Substitutions in an antibody Fv directed at ClpS

The target is the ATP-dependent Clp protease adapter protein ClpS from Nostocales.

Target sequence: MSVETIEKRSTTRKLAPQYRVLLHNDDYNSMEYVVQVLMTTVPSITQPQAISIMMEAHTNGLALVITCAQEHAEFYCETLKSHGLSSTIEPDE

Starting Fv, with heavy (H:) and light (L:) chains each numbered sequentially: VH: EVQLVQSGAEVKKPGESLKISCKGSGYTFTDNLIHWVRQAPGQRLEWMGSIGTLSGFTAYNQKFKDRFVFSLDTSVSTAYLQISSLKAEDTAVYYCARLTPRGLDYWGQGTTVTVSS VL: DIQMTQSPSSVSASVGDRVTITCSASQGEYILLNWYQQKPGKAPKLLIYHASNLQSGVPSRFSGSGSGTDFTLTISSLQPEDFATYYCQYNAGDESTFGGGTKLEIK

Computed backbone of the complex, before any changes:
Amino acid sequence: MSVETIEKRSTTRKLAPQYRVLLHNDDYNSMEYVVQVLMTTVPSITQPQAISIMMEAHTNGLALVITCAQEHAEFYCETLKSHGLSSTIEPDE
Amino acid sequence: EVQLVQSGAEVKKPGESLKISCKGSGYTFTDNLIHWVRQAPGQRLEWMGSIGTLSGFTAYNQKFKDRFVFSLDTSVSTAYLQISSLKAEDTAVYYCARLTPRGLDYWGQGTTVTVSS
Amino acid sequence: DIQMTQSPSSVSASVGDRVTITCSASQGEYILLNWYQQKPGKAPKLLIYHASNLQSGVPSRFSGSGSGTDFTLTISSLQPEDFATYYCQYNAGDESTFGGGTKLEIK
Repeated sequence: MSVETIEKRSTTRKLAPQYRVLLHNDDYNSMEYVVQVLMTTVPSITQPQAISIMMEAHTNGLALVITCAQEHAEFYCETLKSHGLSSTIEPDE
Repeated sequence: EVQLVQSGAEVKKPGESLKISCKGSGYTFTDNLIHWVRQAPGQRLEWMGSIGTLSGFTAYNQKFKDRFVFSLDTSVSTAYLQISSLKAEDTAVYYCARLTPRGLDYWGQGTTVTVSS
Repeated sequence: DIQMTQSPSSVSASVGDRVTITCSASQGEYILLNWYQQKPGKAPKLLIYHASNLQSGVPSRFSGSGSGTDFTLTISSLQPEDFATYYCQYNAGDESTFGGGTKLEIK
């Protein structure tokens, strides 16, 4: 067993499985509203980050909002959808 | 027609427990978060927390992290608020409401809880 | 946590008067602010969403304005049925705060 393997085992008990929260393109909601929802749903997101996420989703069809534990990812995704935005989650590989 | 129908009024003694139900109809229950809001007699509206009706994940106002538990039975489109170890200060009307893009657009009729010796 | 300070706490006015209610957030930008009306013994009813948009079925005498941390609800010509308590609300799904309320009494 390598030192790297031992350290991975030691730290995995402190890390829940990680999931990516994704924002999909949305042609129905205003840019301002999308930014408002992102910033209020995920408190750690700054205004420049929210604008960047919104623009990436608009341009490329998909943007990463945040990576976090599964239960939080599901709740953020559900909250975004409750505000009328299009969102999914996926495992962080 | 969207409705949230809550269980009836409760009169309880300190130390007892109760469970309030909130049944949603007229929409897909798992599409929207449910929020719980308390209002003591003559007092302001007070946000207690929310529950994701699909995920089951909860967010509690720190004031309500003890003795208050949100839960679901999605097979009957129902959210629950359980209050344990009731105190006189738990006397209030308890509301459920659903979150939509427009905010809390539909509210239950409220469940009046009276806790007295 | 964001605190919502609402004023006045009560107001007494006559039918036909213009009434203004204010709500200030303690901090933040991009506040999603809503206004609710609550009549005695009834559940709250959504009036205004996202600071300035009227909910369906709300009379046009109600209007909302504001941005940043300062918001206003205005009733342009008070009617007898407007007797109620009005609440502002910040809502983020995982955090919410109501203002202290404004009780509107009609003389």

All structures and effects described here are computed predictions for the binding interface, not measurements.

1. H:F57M + H:P101Q is predicted to stabilize the complex and becomes the working design. In CDR-H2, H:Met57 covers target residues Glu71, His72 and Phe75, as the phenylalanine did. In CDR-H3, H:Gln101 keeps proline's contacts with Tyr33 and His83 and adds a backbone-to-backbone hydrogen bond with Ser82. Proline lacks an amide hydrogen, so replacing it may permit this bond, though neither substitution is tested alone.

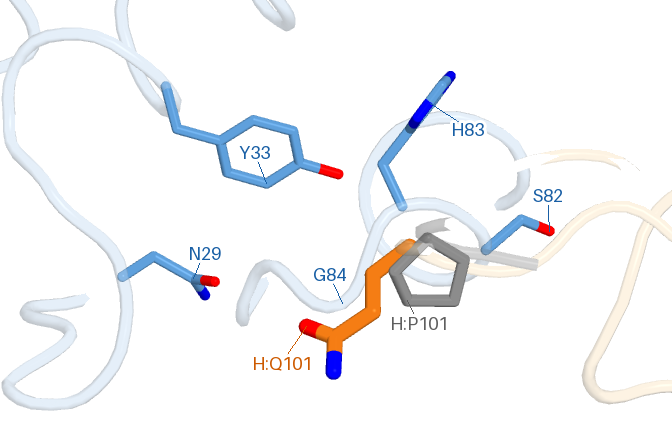
H:P101Q near Tyr33, Ser82 and His83, with the old side chain gray, the new one orange and target residues blue. Only one of the repeated predictions is pictured each time, with dashes for its possible hydrogen bonds; the discussion ignores those that don't recur across predictions.

2. L:Y30D has a strongly negative predicted effect. L:Tyr30, in CDR-L1, lies against Val35, Gln36, Met39 and Gln47, whereas the variant cannot be placed reliably. Aspartate probably covers too little of this helical surface and brings a negative charge near the target's Glu32.

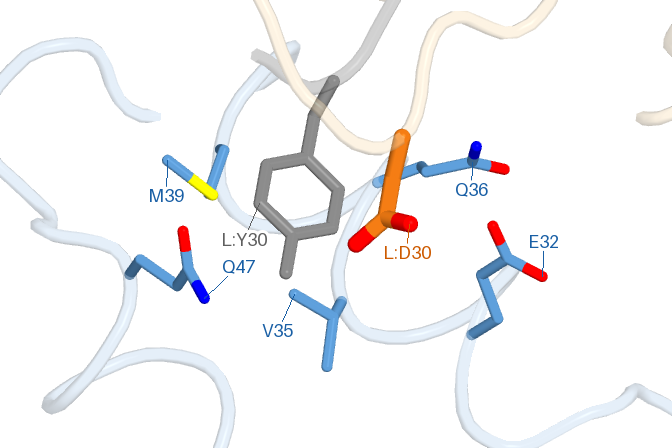
L:Y30D overlaid on the earlier pose, near Glu32, Gln36 and Met39.

3. With H:N32E + H:T100S, the Fv is far less likely to bind, by the model. Both original residues only graze Ser82, with H:Thr100 also brushing His83. Such light contacts do not explain why the variant finds no dependable position.

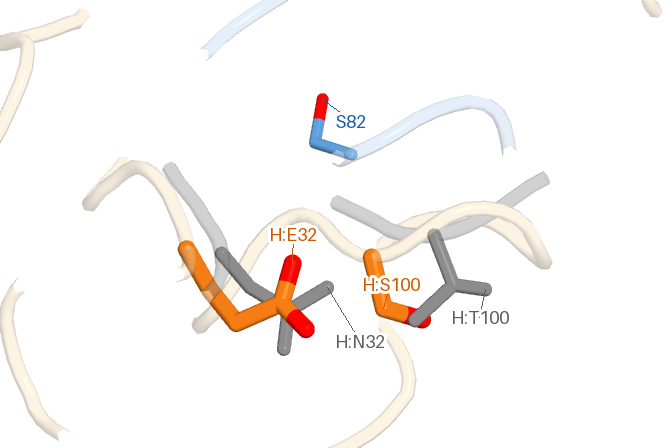
H:N32E + H:T100S beside Ser82.

4. H:T53K + H:L99N + L:I31T is predicted to destabilize the complex severely. H:Thr53 makes a backbone hydrogen bond to Glu78, H:Leu99 rests on Ser82 and His83, and L:Ile31 skims Gln36. The variant's placement is uncertain. Losing the nonpolar leucine is one plausible cause, inseparable here from the other changes.

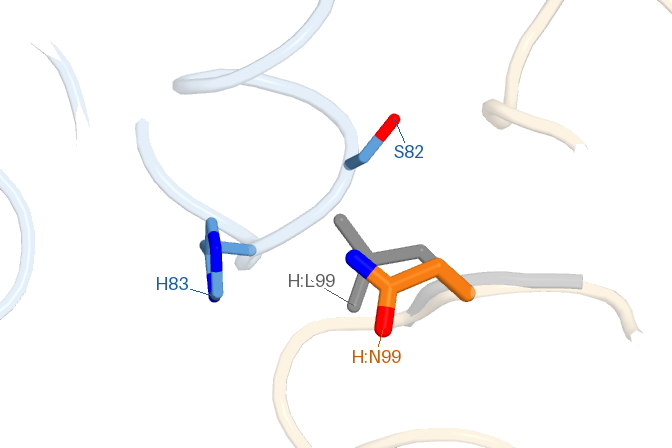
H:L99N overlaid on the earlier pose, near Ser82 and His83.

5. For H:N32Y + H:L54I + H:L99I, the predicted effect is large and positive, and this becomes the working design. In CDR-H1, H:Tyr32 packs against Ser82, which asparagine hardly reached. H:Ile99 stays against His83 and gains a backbone hydrogen bond to Ser82, while H:Ile54 preserves leucine's contacts with Glu78. H:Gln101 trades its hydrogen bond to Tyr33 for packing, H:Ala59 leaves Phe75, and L:Tyr30 leaves Val35. A closer fit around Ser82 may outweigh these losses, but the credit belongs to the set.

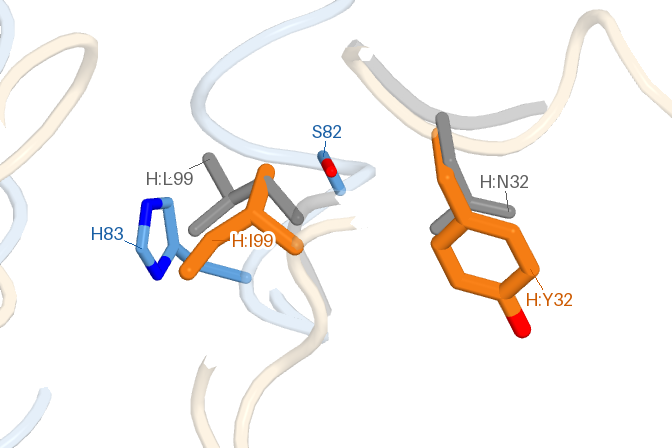
H:L99I + H:N32Y beside Ser82 and His83.

6. H:Y32T + H:I54L + L:D94E makes binding much less likely, by the model. H:Thr32 has no lasting target contact, and the backbones of H:Leu33 and H:Ile99 lose their hydrogen bonds to Ser82. In CDR-L3, aspartate's packing on Phe75 gives way to glancing contacts between L:Glu94 and Pro43, His72, Phe75 and Tyr76. H:Leu54 still holds Glu78, so the damage probably lies around Ser82 or Phe75.

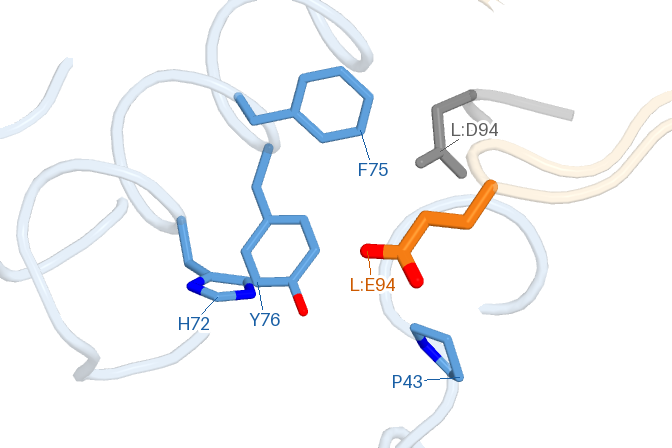
L:D94E near Pro43, His72, Phe75 and Tyr76, with the old binder overlaid on the new pose.

7. H:D31E + H:Y32H + L:E29F leaves predicted stability about the same and is not retained. H:Glu31 and L:Phe29 remain peripheral, brushing Lys81 and Ser82, and Gln36, respectively. H:His32 meets Ser82 more lightly than tyrosine, and the H:Ile99 hydrogen bond disappears, so that bond seems dispensable by itself.

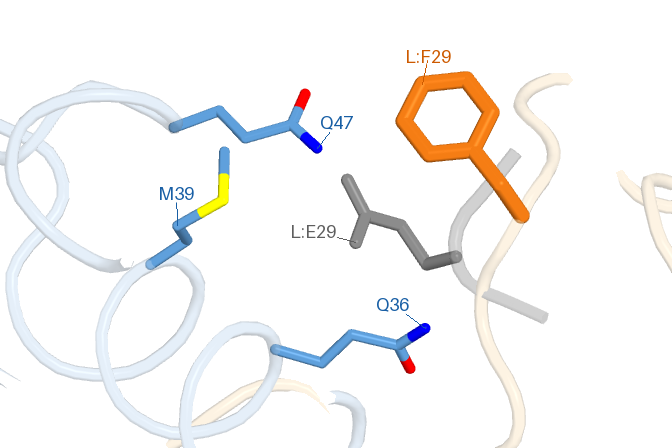
L:E29F near Gln36, Met39 and Gln47.

8. L:D94F is predicted to stabilize the complex and joins the working design. Aspartate packed only on Phe75, whereas L:Phe94 also reaches Thr41 and Thr79. An aromatic ring and threonine methyl groups offer nonpolar surface, which probably suits phenylalanine better than either acidic side chain tried here.

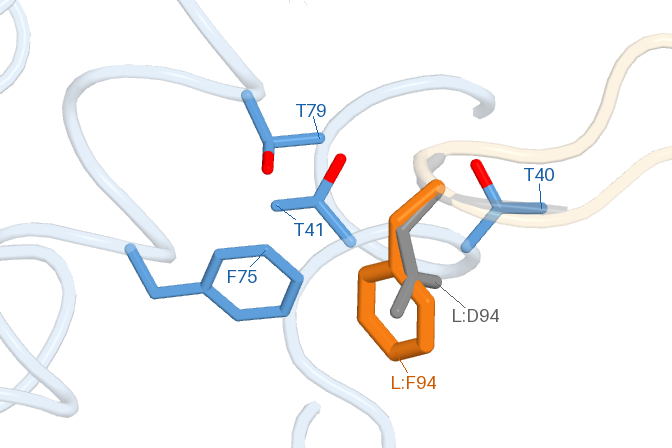
L:D94F among Thr40, Thr41, Phe75 and Thr79.

9. The predicted effect of H:M57I + L:Y30F is roughly neutral, and the working design stands. H:Ile57 keeps Glu71 and Phe75 but loses His72. L:Tyr30 by now rests on the target's Glu32, while L:Phe30 merely brushes Gln36. Some packing by H:Ser55 and L:Leu32 is lost, and H:Ile99 gains contact with His83. Beside round 2, this suggests that the ring at L:30 matters more than its hydroxyl.

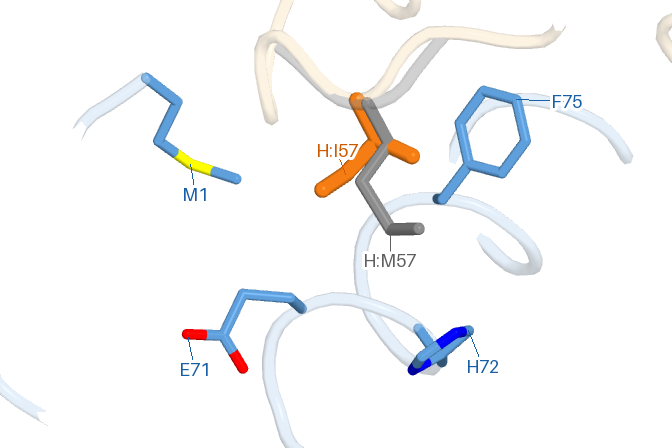
H:M57I near Glu71, His72 and Phe75.

10. H:Y32Q + H:L33V + H:S55E sharply destabilizes the predicted complex, and no credible arrangement emerges. H:Tyr32 and H:Leu33 normally engage Ser82, with the leucine also covering Glu78 and Thr79. H:Ser55 sits against Glu74 and Phe75 and hydrogen-bonds to Glu78 through both backbone and side chain. A glutamate there could repel the target's acids, although the other substitutions may also contribute.

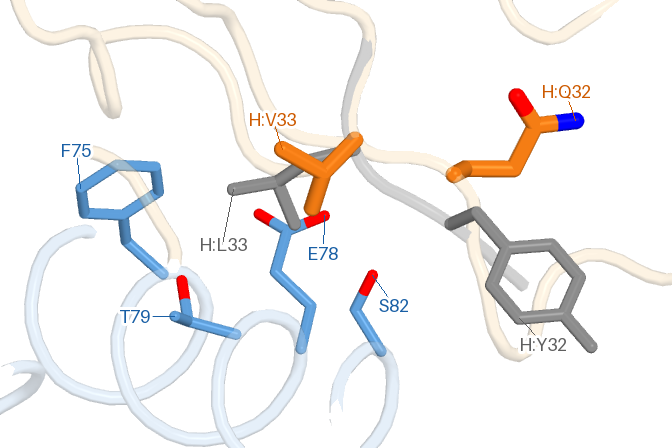
H:L33V + H:Y32Q overlaid on the earlier pose, near Glu78, Thr79 and Ser82.

11. By the model, H:S55E + H:Q101E is far less likely to bind. The variant cannot be positioned with confidence. It again replaces the hydroxyl that bonds to Glu78 with an acid, and it adds charge where H:Gln101 meets Tyr33, Ser82 and His83. The recurrence casts suspicion on H:Glu55 without isolating it.

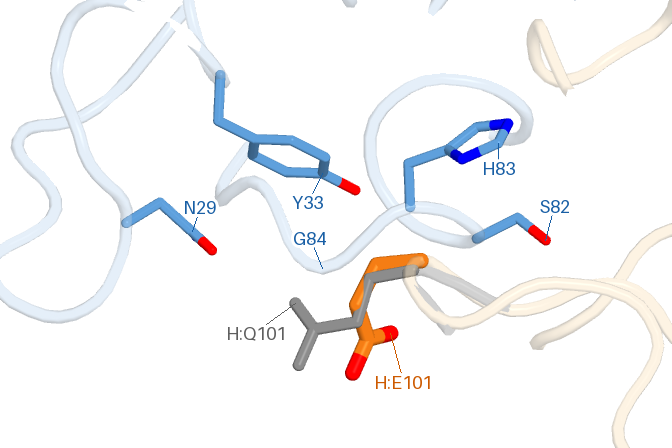
H:Q101E overlaid on the earlier pose, near Tyr33, Ser82 and His83.

12. H:L33I + H:G52M has a large negative predicted effect, leaving the binding geometry unresolved. H:Gly52 lightly touches Phe75 and Glu78, next to the backbone segment that bonds to Glu78, and methionine may not fit there. Isoleucine's branching could also disturb the fit of H:Leu33 against Glu78 and Thr79.

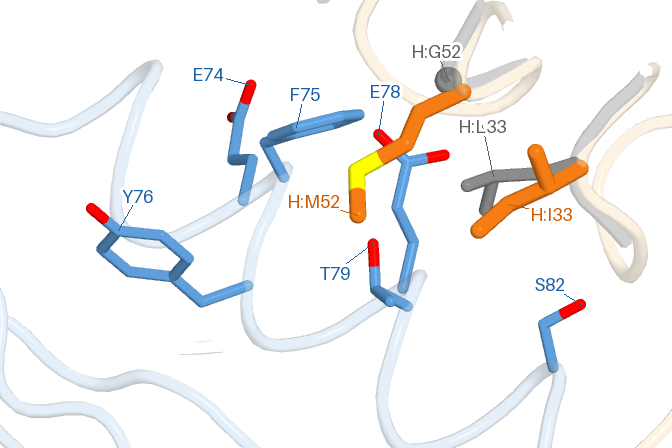
H:L33I + H:G52M overlaid on the earlier pose, near Phe75, Glu78 and Thr79.

13. H:G52S is predicted to destabilize the complex greatly. Even this small side chain, added alone, leaves no trustworthy placement. Glycine's faint contact with Phe75 and Glu78 thus understates its role: it probably allows a close approach, or a loop conformation that other residues disfavor.

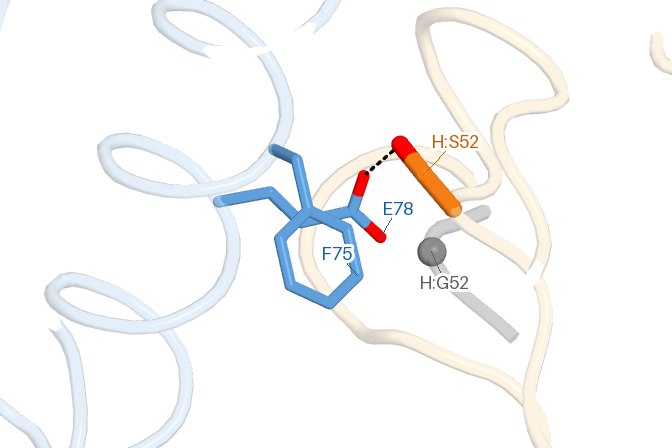
H:G52S beside Phe75 and Glu78.

14. For H:D31Y + H:G52K + L:A92L, the predicted effect is strongly negative. Larger residues replace H:Asp31 at the edge of Ser82, L:Ala92 against Thr40, and H:Gly52, and the model settles on no reliable complex. Lysine might seem to complement Glu78, but round 13 suggests that losing glycine could account for the result.

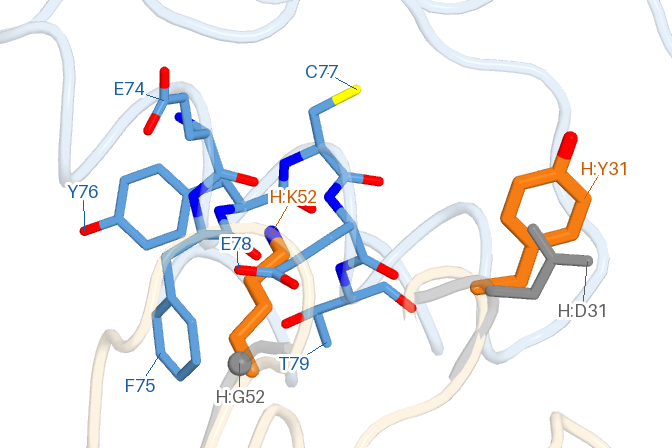
H:D31Y + H:G52K overlaid on the earlier pose, near Glu74, Phe75 and Glu78.

15. H:G52S + H:S55L leaves the Fv much less likely to bind, by the model. Its orientation on the target is again uncertain. Leucine cannot supply the side-chain hydrogen bond of H:Ser55 to Glu78, but H:G52S is already damaging alone, so leucine's own cost is unknown.

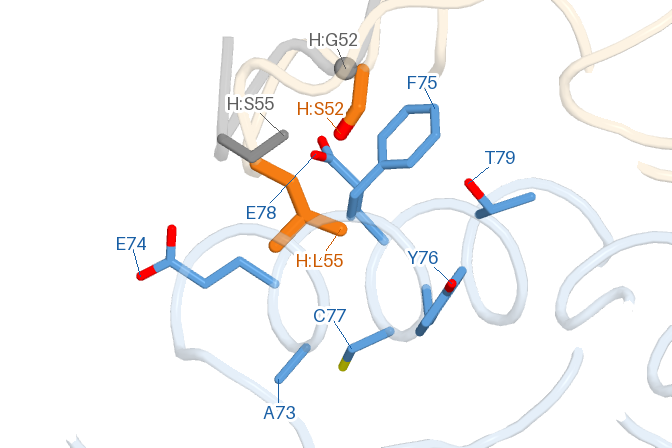
H:S55L + H:G52S overlaid on the earlier pose, near Glu74, Phe75 and Glu78.

16. H:Y32F + L:E29Q + L:H50Q produces little predicted change and is not retained. H:Phe32 packs on Ser82 as tyrosine does, and L:Gln50, in CDR-L2, takes over histidine's contact with Tyr33. L:Gln29 gains contact with Gln36, while H:Gln101 loses its backbone bond with Ser82. These changes may offset one another.

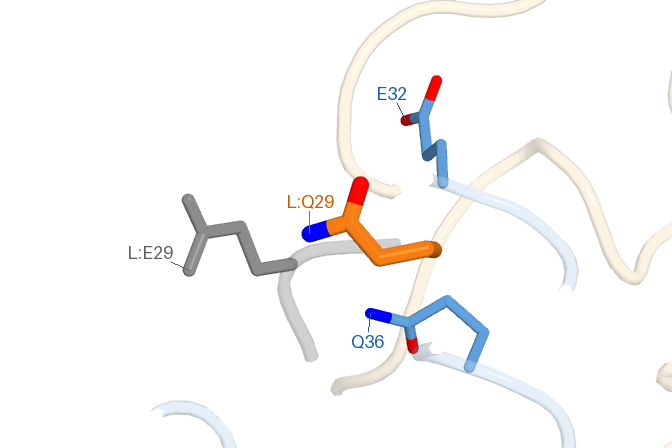
L:E29Q near target Glu32 and Gln36, with the old binder overlaid on the new pose.

The best design is that of round 8, which carries H:N32Y + H:L54I + H:F57M + H:L99I + H:P101Q + L:D94F. Its interface is modelled with confidence, and it is predicted to be far more stable in complex than the starting Fv.

Final sequence: VH: EVQLVQSGAEVKKPGESLKISCKGSGYTFTDYLIHWVRQAPGQRLEWMGSIGTISGMTAYNQKFKDRFVFSLDTSVSTAYLQISSLKAEDTAVYYCARITQRGLDYWGQGTTVTVSS VL: DIQMTQSPSSVSASVGDRVTITCSASQGEYILLNWYQQKPGKAPKLLIYHASNLQSGVPSRFSGSGSGTDFTLTISSLQPEDFATYYCQYNAGFESTFGGGTKLEIK

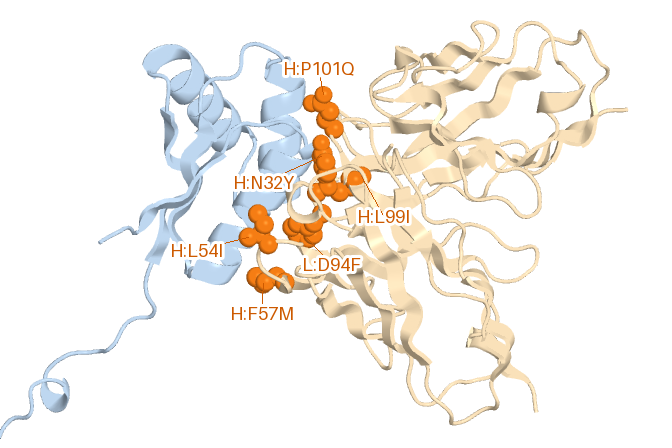
The final complex, with the target pale blue, the binder pale orange and side chains that differ from the start as orange spheres.

The predictions favor a binder that holds Glu78 and Ser82 largely through backbone hydrogen bonds: H:Thr53, H:Ile54 and H:Ser55 to the former, and H:Leu33, H:Ile99 and H:Gln101 to the latter. They favor glycine at H:52 and, on evidence from combined substitutions, serine at H:55, leucine at H:33, a branched nonpolar residue at H:99 and an aromatic ring at H:32.

Around Phe75, they favor nonpolar side chains, with phenylalanine at L:94 and methionine or a similar residue at H:57. On the helix bearing Tyr33, Gln36 and Thr40, the favored design keeps an aromatic ring at L:30, supported by L:Leu32, L:His50, L:Tyr90, L:Ala92 and the backbone of L:Gly93. Peripheral L:29 appears tolerant. The changes to avoid, by the model, are added bulk at H:52, aspartate at L:30, acids at L:94 and, less certainly, glutamate at H:55 facing Glu74 and Glu78.